Researcher: The target is a restriction endonuclease subunit S from Bacillota, possibly just one domain of it: MKKVKLGEVCEILNGFAFKSLLYVNEGIRIIRITNVQKGYIEDSDPKYYPIEYRNSIEKYILKENDLLMSLTGNVGRVGLISKTMLPAALNQRVACLRTIDSLISKEYVFQFLNSDLFEQSAIRSSNGVAQKNLSTDWLKKVEITYPSVEQQKLITSTLNLIERLICCRKEQNKKLNELAKSRYFEEVVA

The starting design is a 63-residue minibinder: MYDDDDDYRELRNASSEIIHLLYEKEIDPKEVIKNVFLKHSEKFSSFSYEDIDKIVDKIYDSN

The predicted pose of the binder on its target:
């Protein structure tokens, strides 16, 4: 197992202070702290910035599967942004972590940061009782221990497949419940 | 979908334990994963330990 500081293997990016007065109904999606959940990025109330601002916010534009972390509110929650949410940009209270070393995979970093041990550590390290905050300087100093790239892939592939199994089972149950509640299903069964 | 339901919470708990054990010991990740999910198998409603055993073996055998 090798041990490094997170800032040595990841670039950690801060977001931009988007003005809510400028929000529009389509354009560049703004990823806010409320979108970052426990292990996923949620998009139930999307906010957009006008497309004409693209060049002025270029360094905050996100890429598919960018790893995002909430720095306030629900401090330390992480998720990977899906292609379906792009184009998107990073708000000032959300960090983006991008791996810069071939010996550590983004997927492994995600699993480490999504752990309860890291989440509890991040919560204790935030500055306020009334409002919890995490600094990117602190995040850069977090130690991460990692095995070989081959072992990282085995761990992440296994956990991802188990997560997909849970997701598929829950979607199956949701569809069965919707059928059981539908007027059409009730008429067919009766 | 990924709300705070029991199976996703237990997956995060299991993932945390796996990461911790790999930090403390130089053990084959296959055995750590199997042992953690065996220990906690009754906490999951979406699958059984037999499902985990098949998944782990499939990933290790598929290459």
């Amino acid at each position: 197992m090798k041990k490094v500081k997170l800032g040595e293997v990841c670039e950690i990016l801060n977001g931009f202070a988007f003005k809510s007065l400028l929000y529009v109904n389509e354009g560049i999606r703004i990823i806010r702290i409320t979108n970052v959940q426990k292990g996923y990025i949620e998009d139930s109330d999307p906010k957009y910035y006008p497309i004409e601002y693209r060049n002025s916010i270029e360094k905050y534009i996100l890429k598919e599967n960018d790893l995002l972390m909430s720095l306030t509110g629900n401090v330390g929650r992480v998720g990977l942004i899906s292609k379906t949410m792009l184009p998107a940009a990073l708000n000032q209270r959300v960090a983006c972590l991008r791996t810069i070393d071939s010996l550590i995979s983004k997927e492994y970093v995600f699993q480490f940061l999504n752990s309860d041990l890291f989440e509890q550590s991040a919560i204790r390290s935030s500055n306020g009782v009334a409002q919890k905050n995490l600094s990117t300087d602190w995040l850069k100093k977090v130690e991460i221990t990692y095995p070989s790239v081959e072992q990282q892939k085995l761990i992440t592939s296994t956990l991802n497949l188990i997560e997909r199994l849970i997701c598929c089972r829950k979607e199956q149950n949701k569809k069965l419940n919707e059928l059981a509640k539908s007027r059409y299903f009730e008429e067919v069964v009766a | 979908m990924y709300d705070d339901d029991d199976d996703y919470r237990e997956l995060r708990n299991a993932s945390s334990e796996i990461i911790h054990l790999l930090y403390e010991k130089e053990i084959d990740p296959k055995e750590v994963i199997k042992n953690v999910f065996l220990k906690h198998s009754e906490k999951f409603s979406s699958f059984s330990y037999e499902d985990i055993d098949k998944i782990v073996d499939k990933i290790y055998d598929s290459n």

How does it sit?

Modeller: Every structure and binding effect here is a computer prediction, not a measurement. The binder's three helices meet a largely hydrophobic helical face of the target, running from L154 to I166. Binder helix 1 lays Y8 and L11 against target I166 and I19 against Y108 and F112, while its R12 forms salt bridges with target D116 and E119. Helix 2 contributes I33 and F37, the following loop S46 and F47, and helix 3 I52, I55, I59 and Y60. Each round mutates the best design so far, called the reference, and is compared with it.

Researcher: What does E10I/F37L do?

Modeller: Predicted affinity is lower, so the starting design remains the reference. Binder position 10, in helix 1, has no steady target contact with either residue. F37 in helix 2 rests on target L159 and I162, whereas leucine reaches only I162. The smaller side chain may underfill this hydrophobic patch, though the round doesn't separate the two mutations.

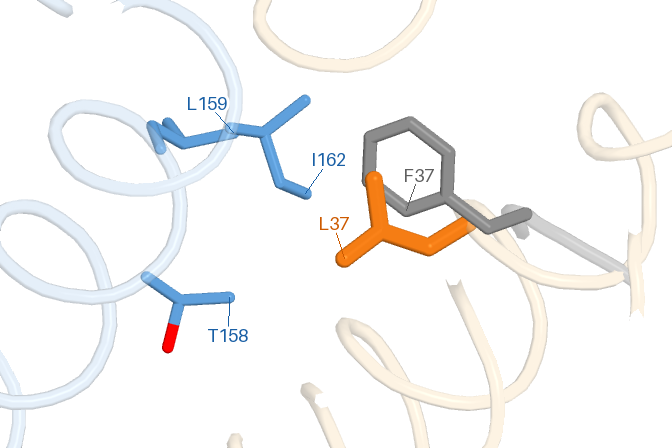
F37L near target T158, L159 and I162, with the old side chain gray, the new one orange and target residues blue. In every panel, a dashed line is a polar contact in that particular model; some don't hold up in repeat predictions, and the text doesn't count them.

Researcher: And Y8D/S46T?

Modeller: It underperforms badly in silico, with no reliable binding pose. In the reference, Y8 of helix 1 lies across target E163, I166 and K170, and loop residue S46 meets I166 and R169. Aspartate would remove the ring and put a negative charge near E163, while threonine adds a branch to the loop. Either could be responsible.

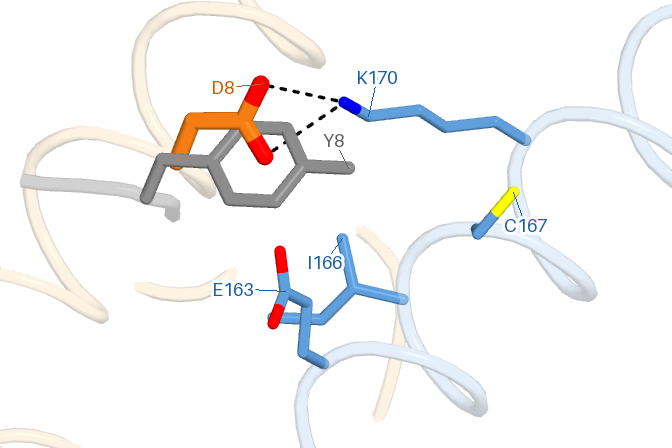
Y8D beside target E163, I166, C167 and K170.

Researcher: How does H20A/I33S fare?

Modeller: Predicted affinity is much lower, and the binder can't be placed with confidence. H20 in helix 1 only grazes target L117, but I33 in helix 2 sits against I155 and T158. A small polar serine would leave that surface poorly covered, making it the likelier cause, although it isn't tested alone.

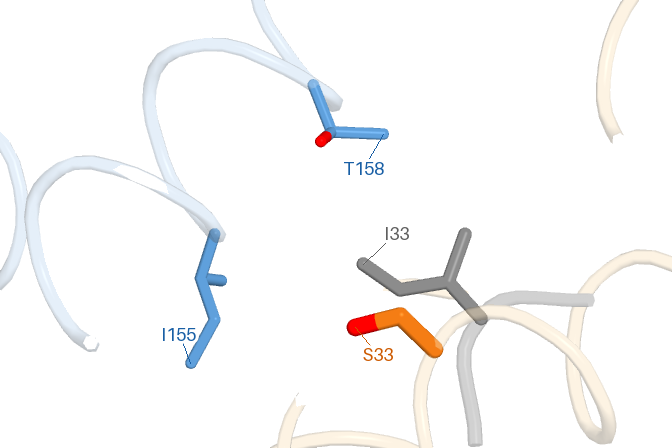
I33S with target I155 and T158.

Researcher: What about S16D/D51T?

Modeller: This pair underperforms by a wide margin in silico and yields no trustworthy pose. Binder S16, in helix 1, touches target S115 and hydrogen-bonds to the backbone of D116. An aspartate there might be repelled by D116's side chain. D51 in helix 3 hardly touches target L165, but its mutation may matter too.

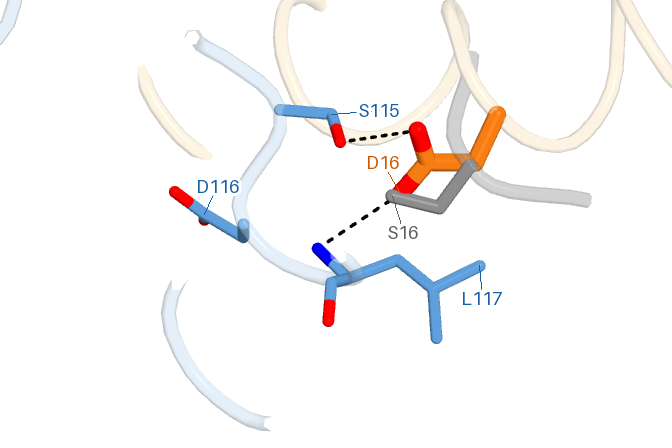
S16D next to target S115, D116 and L117.

Researcher: What happens with Y2W/Y60F?

Modeller: Predicted affinity is higher, and this becomes the reference. In the binder's N-terminal loop, tryptophan keeps Y2's contact with target Y40 but gives up its hydrogen bond to E163. In helix 3, phenylalanine rests on target L154 as Y60 does. A larger ring against Y40 or a less polar one against L154 could help, but the contacts don't show which.

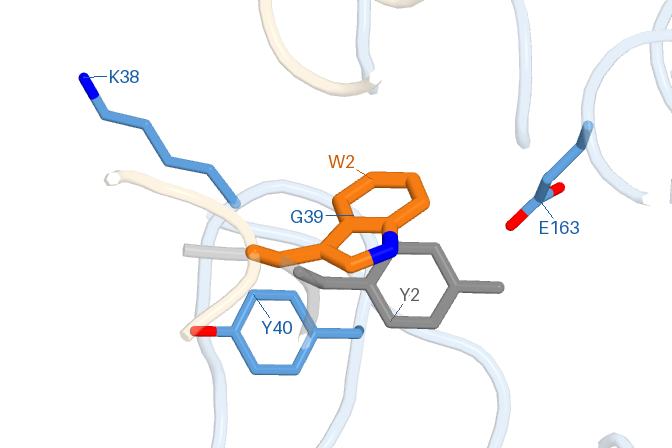
Y2W near target K38, G39, Y40 and E163.

Researcher: Where does S15N/I33L land?

Modeller: Predicted affinity is far lower, with no dependable pose. In this reference, binder S15 of helix 1 just brushes target Q111 and L159, and I33 meets I155 and T158. Asparagine adds polar bulk facing the target, and leucine moves the branch point of the side chain at 33. Either might spoil the fit.

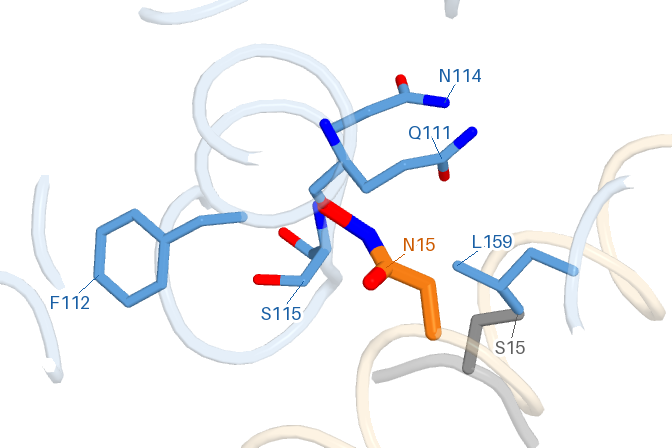
S15N among target Q111, F112, S115 and L159.

Researcher: What does F37L/D51E give?

Modeller: It strongly underperforms in silico. Binder E51 keeps the salt bridge that D51 makes with target R169 in this reference. L37 again holds I162 and loses L159, and binder F47 also comes away from I162. A new hydrogen bond from binder S15 to target Q111 doesn't make up the difference. Both designs carrying F37L do worse, which suggests the ring matters, though each has a second mutation.

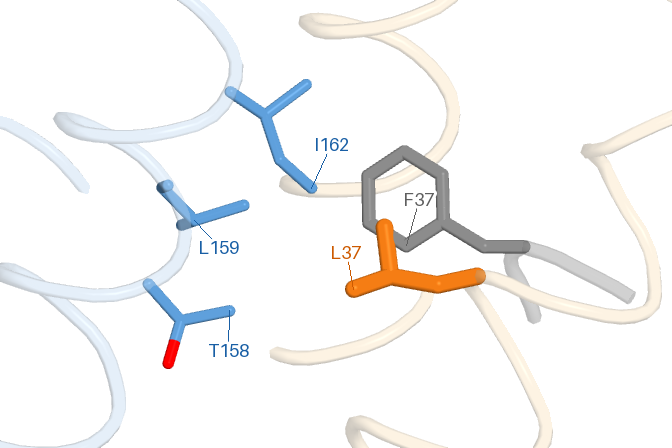
F37L against target T158, L159 and I162.

Researcher: And F37A/F60W?

Modeller: Predicted affinity is sharply lower, and no convincing pose emerges. Alanine strips away the binder ring that covers target L159 and I162, while tryptophan enlarges the one on L154. A cavity at 37 would fit the leucine results, but crowding at 60 is also possible.

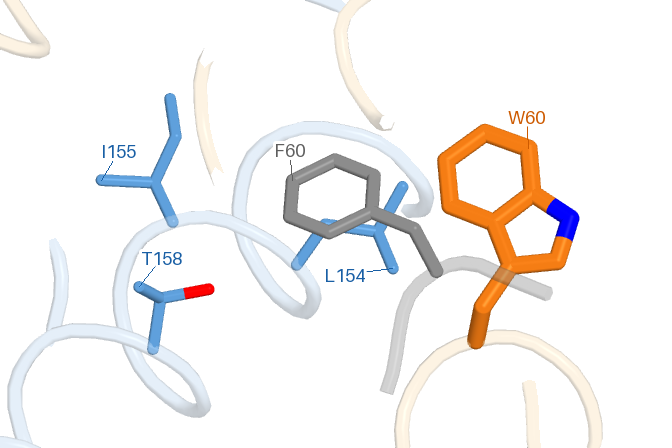
F60W beside target L154, I155 and T158.

Researcher: How about H40F on its own?

Modeller: The variant underperforms severely in silico and has no reliable pose. Binder H40, in helix 2, makes no steady contact with the target, so the interface doesn't explain this. The mutation may disturb how the binder's own helices fit together.

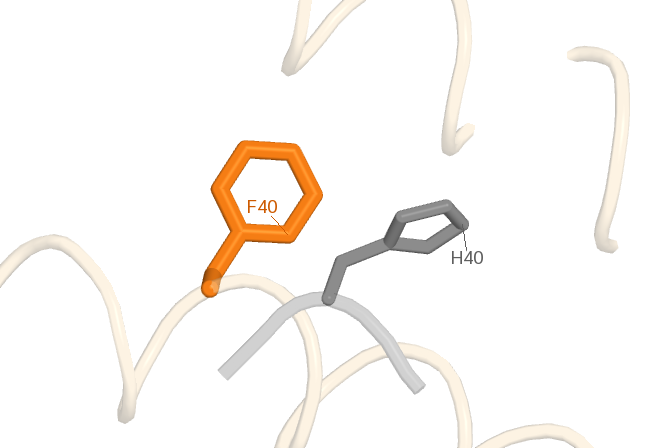
H40F, with the variant laid onto the earlier design's pose and no target residue close enough to draw.

Researcher: What is the result for S16T?

Modeller: Predicted affinity is lower. Threonine keeps the serine's contacts with target S115 and D116, including the hydrogen bond to the backbone. Further along helix 1, however, binder I19 loses target S115 and Y23 loses L117. The extra methyl may nudge the helix away, suggesting little spare room here.

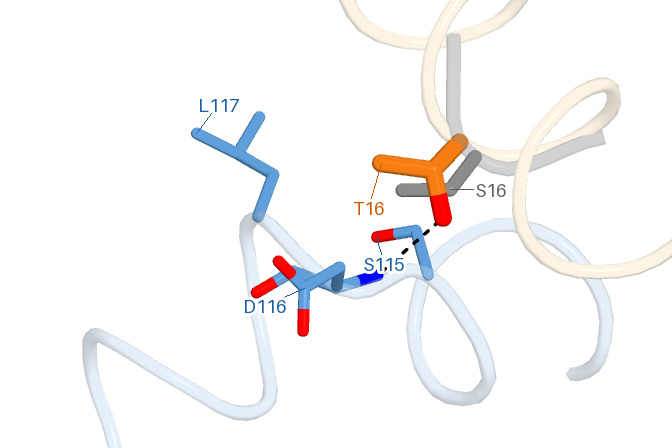
S16T with target S115, D116 and L117.

Researcher: And D5L?

Modeller: Predicted affinity is essentially unchanged, and the reference stays. Binder D5, in the N-terminal loop, forms a salt bridge with target K170. Leucine makes no steady contact, and binder D7 also lets go of K170. The bridge seems to be worth little, perhaps because water competes well for charges at the interface's edge.

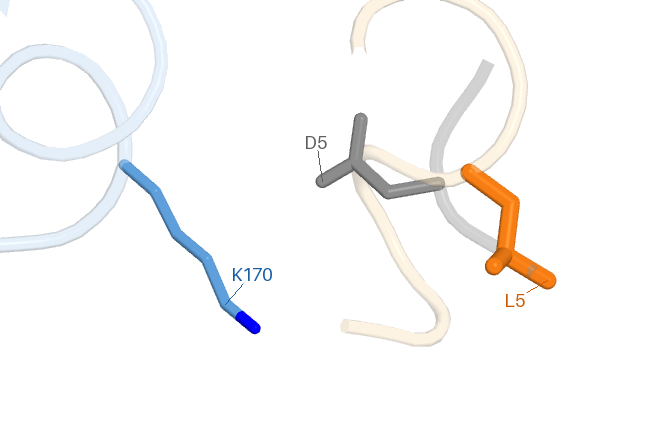
D5L near target K170.

Researcher: What comes of R12I/S46A?

Modeller: In silico, it underperforms heavily. Binder R12, in helix 1, hydrogen-bonds to target N114, backbone included, and pairs with E119. Isoleucine can do neither and merely grazes K38. A46 still touches target I166 and R169, though the backbone hydrogen bond from binder position 46 to R169 is gone. Losing the arginine's polar network is the likelier cause, but isn't isolated.

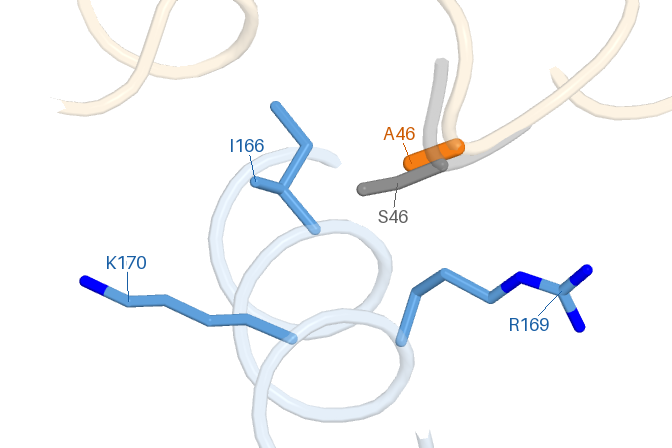
S46A beside target I166, R169 and K170.

Researcher: How does L11I compare?

Modeller: Predicted affinity is much lower. Both side chains in helix 1 touch target E163 and I166, but their neighbours rearrange. Binder Y8 loses I166 and K170, and S46 loses I166, while F44, F47 and I55 pick up contacts. Isoleucine branches closer to the backbone and suits a helix less well, which may unsettle the cluster around I166.

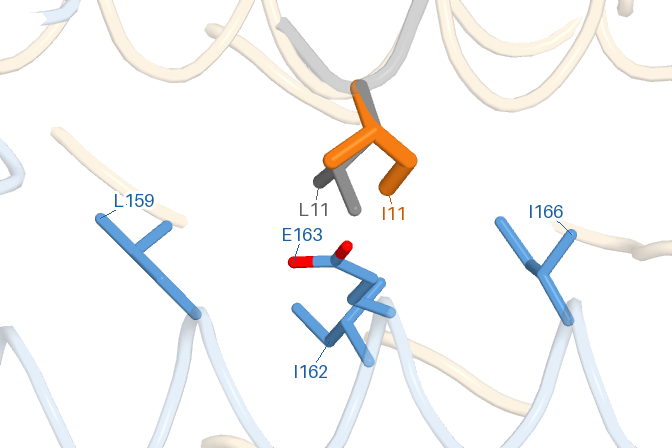
L11I against target L159, I162, E163 and I166.

Researcher: What about I55E?

Modeller: It underperforms in silico. Binder I55, in helix 3, covers target L161 and I162, while glutamate retains only L161. Binder F47 also loses target L165. A carboxylate is probably costly on this hydrophobic surface, where it gains no charged partner.

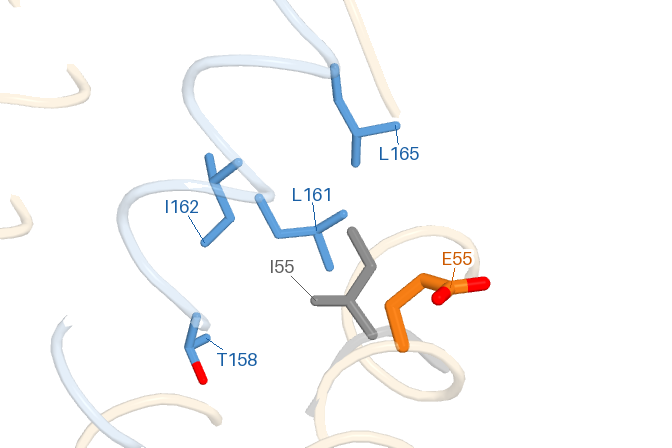
I55E near target T158, L161, I162 and L165.

Researcher: What does W2T/I19T do?

Modeller: Predicted affinity is lower. Binder T2 no longer holds target Y40. In helix 1, I19 nestles among target Y108, Q111, F112 and S115, whereas T19 touches L159 instead. The binder shifts, and its R12 gains a salt bridge with target E163. Both mutations shrink a nonpolar contact, so either may release the original pose.

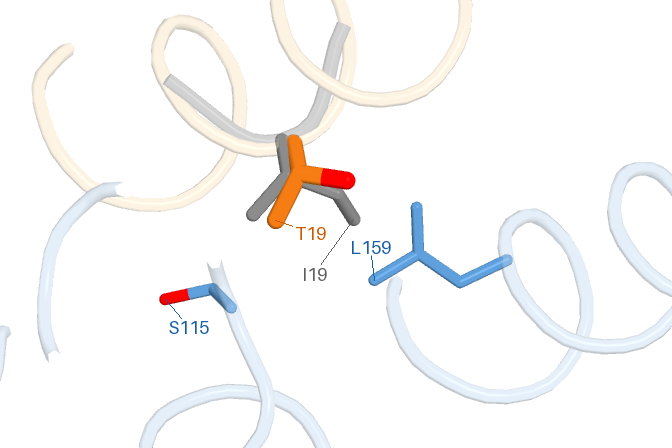
I19T with target S115 and L159, the old binder laid onto the new pose.

Researcher: And H20T?

Modeller: It outperforms the reference in silico and replaces it. Binder H20 has no steady target contact in the outgoing reference, and threonine only brushes L117. Binder D7 also loses target K170. These small changes don't explain the gain, though a compact side chain may sit more easily at this edge of helix 1.

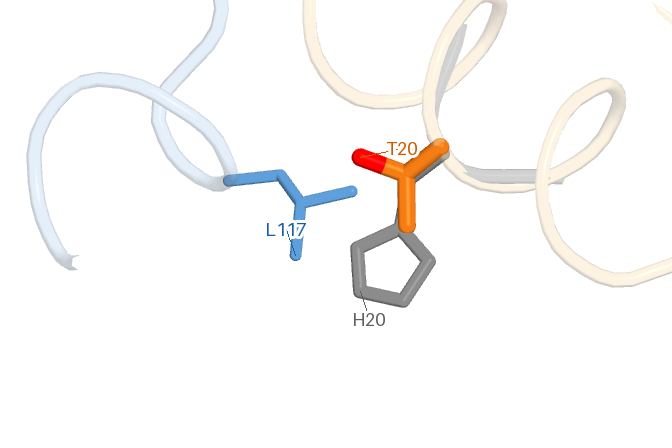
H20T next to target L117.

Researcher: How does S15F/F60Y turn out?

Modeller: Predicted affinity is far lower. Binder S15 touches target L159, while phenylalanine also reaches Y108, Q111, F112, S115, L117 and I155. Yet binder R12 loses its hydrogen bond to the N114 backbone and its salt bridge with D116, and L11 loses I166. The ring may wedge helix 1 out of place, so more contact need not mean a better fit. The restored Y60 also fails to hold target L154 and may share the blame.

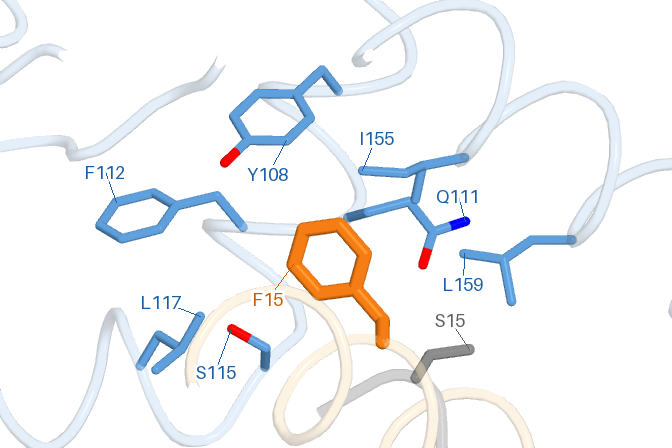
S15F among target Y108, Q111, F112, S115, I155 and L159.

Researcher: What about I33L alone?

Modeller: By itself, it greatly underperforms in silico. Leucine keeps target T158 but loses I155, and the pose shifts, with binder P29 leaving I155 and Y23 leaving F112. Isoleucine's shape appears to matter here, beyond being hydrophobic. That could also account for S15N/I33L, leaving the asparagine's own effect unknown.

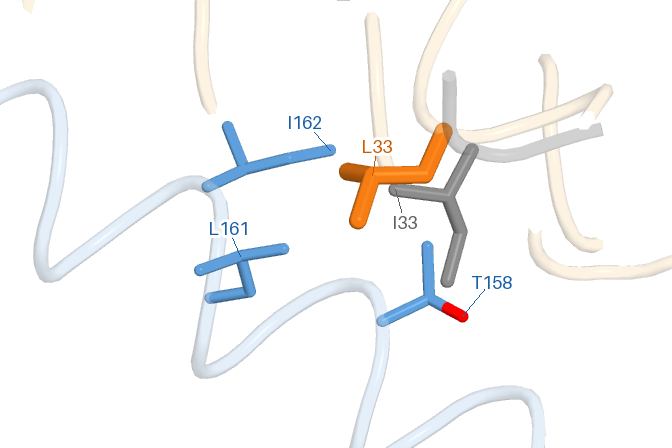
I33L near target T158, L161 and I162, the old binder laid onto the new pose.

Researcher: Which design is best overall?

Modeller: The one carrying Y2W/H20T/Y60F. Its predicted affinity is much higher than the starting design's, and its interface is modelled with confidence.

Its sequence is: MWDDDDDYRELRNASSEIITLLYEKEIDPKEVIKNVFLKHSEKFSSFSYEDIDKIVDKIFDSN

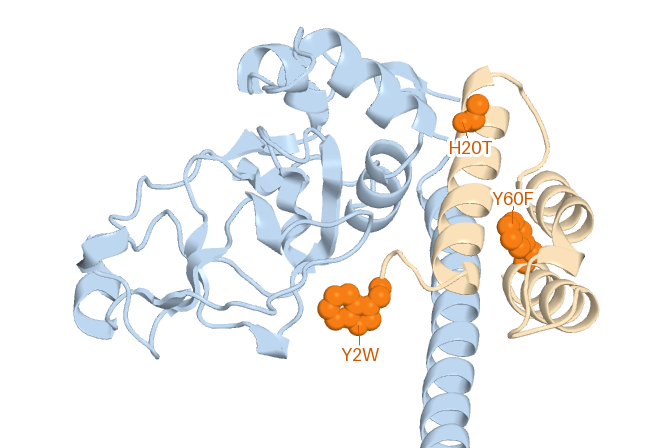
The whole final complex, with the target pale blue, the binder pale orange and side chains that differ from the start as orange spheres.

Researcher: So what does this target want from a binder?

Modeller: The predictions favor closely fitted hydrophobic side chains along the target's L154 to I166 face. Single mutations support leucine at binder position 11, isoleucine at 33 and an uncharged, hydrophobic residue at 55. Paired mutations suggest, less firmly, keeping aromatic rings at 8 and 37 and isoleucine at 19, by target Y108 and F112.

Around target N114 to E119, they favor a small serine at binder position 16 and probably arginine at 12, both hydrogen-bonding to the target's backbone. Position 15 seems best left small. At the edges, T20 is favored, as is the W2/F60 pair, although W2's contact with target Y40 doesn't persist in the final model. The salt bridge from binder D5 appears dispensable.

The predictions argue against charge on the hydrophobic face, extra bulk where helix 1 lies close to the target, and treating leucine and isoleucine as interchangeable. They also favor keeping binder H40 over phenylalanine, even though it makes no steady contact with the target.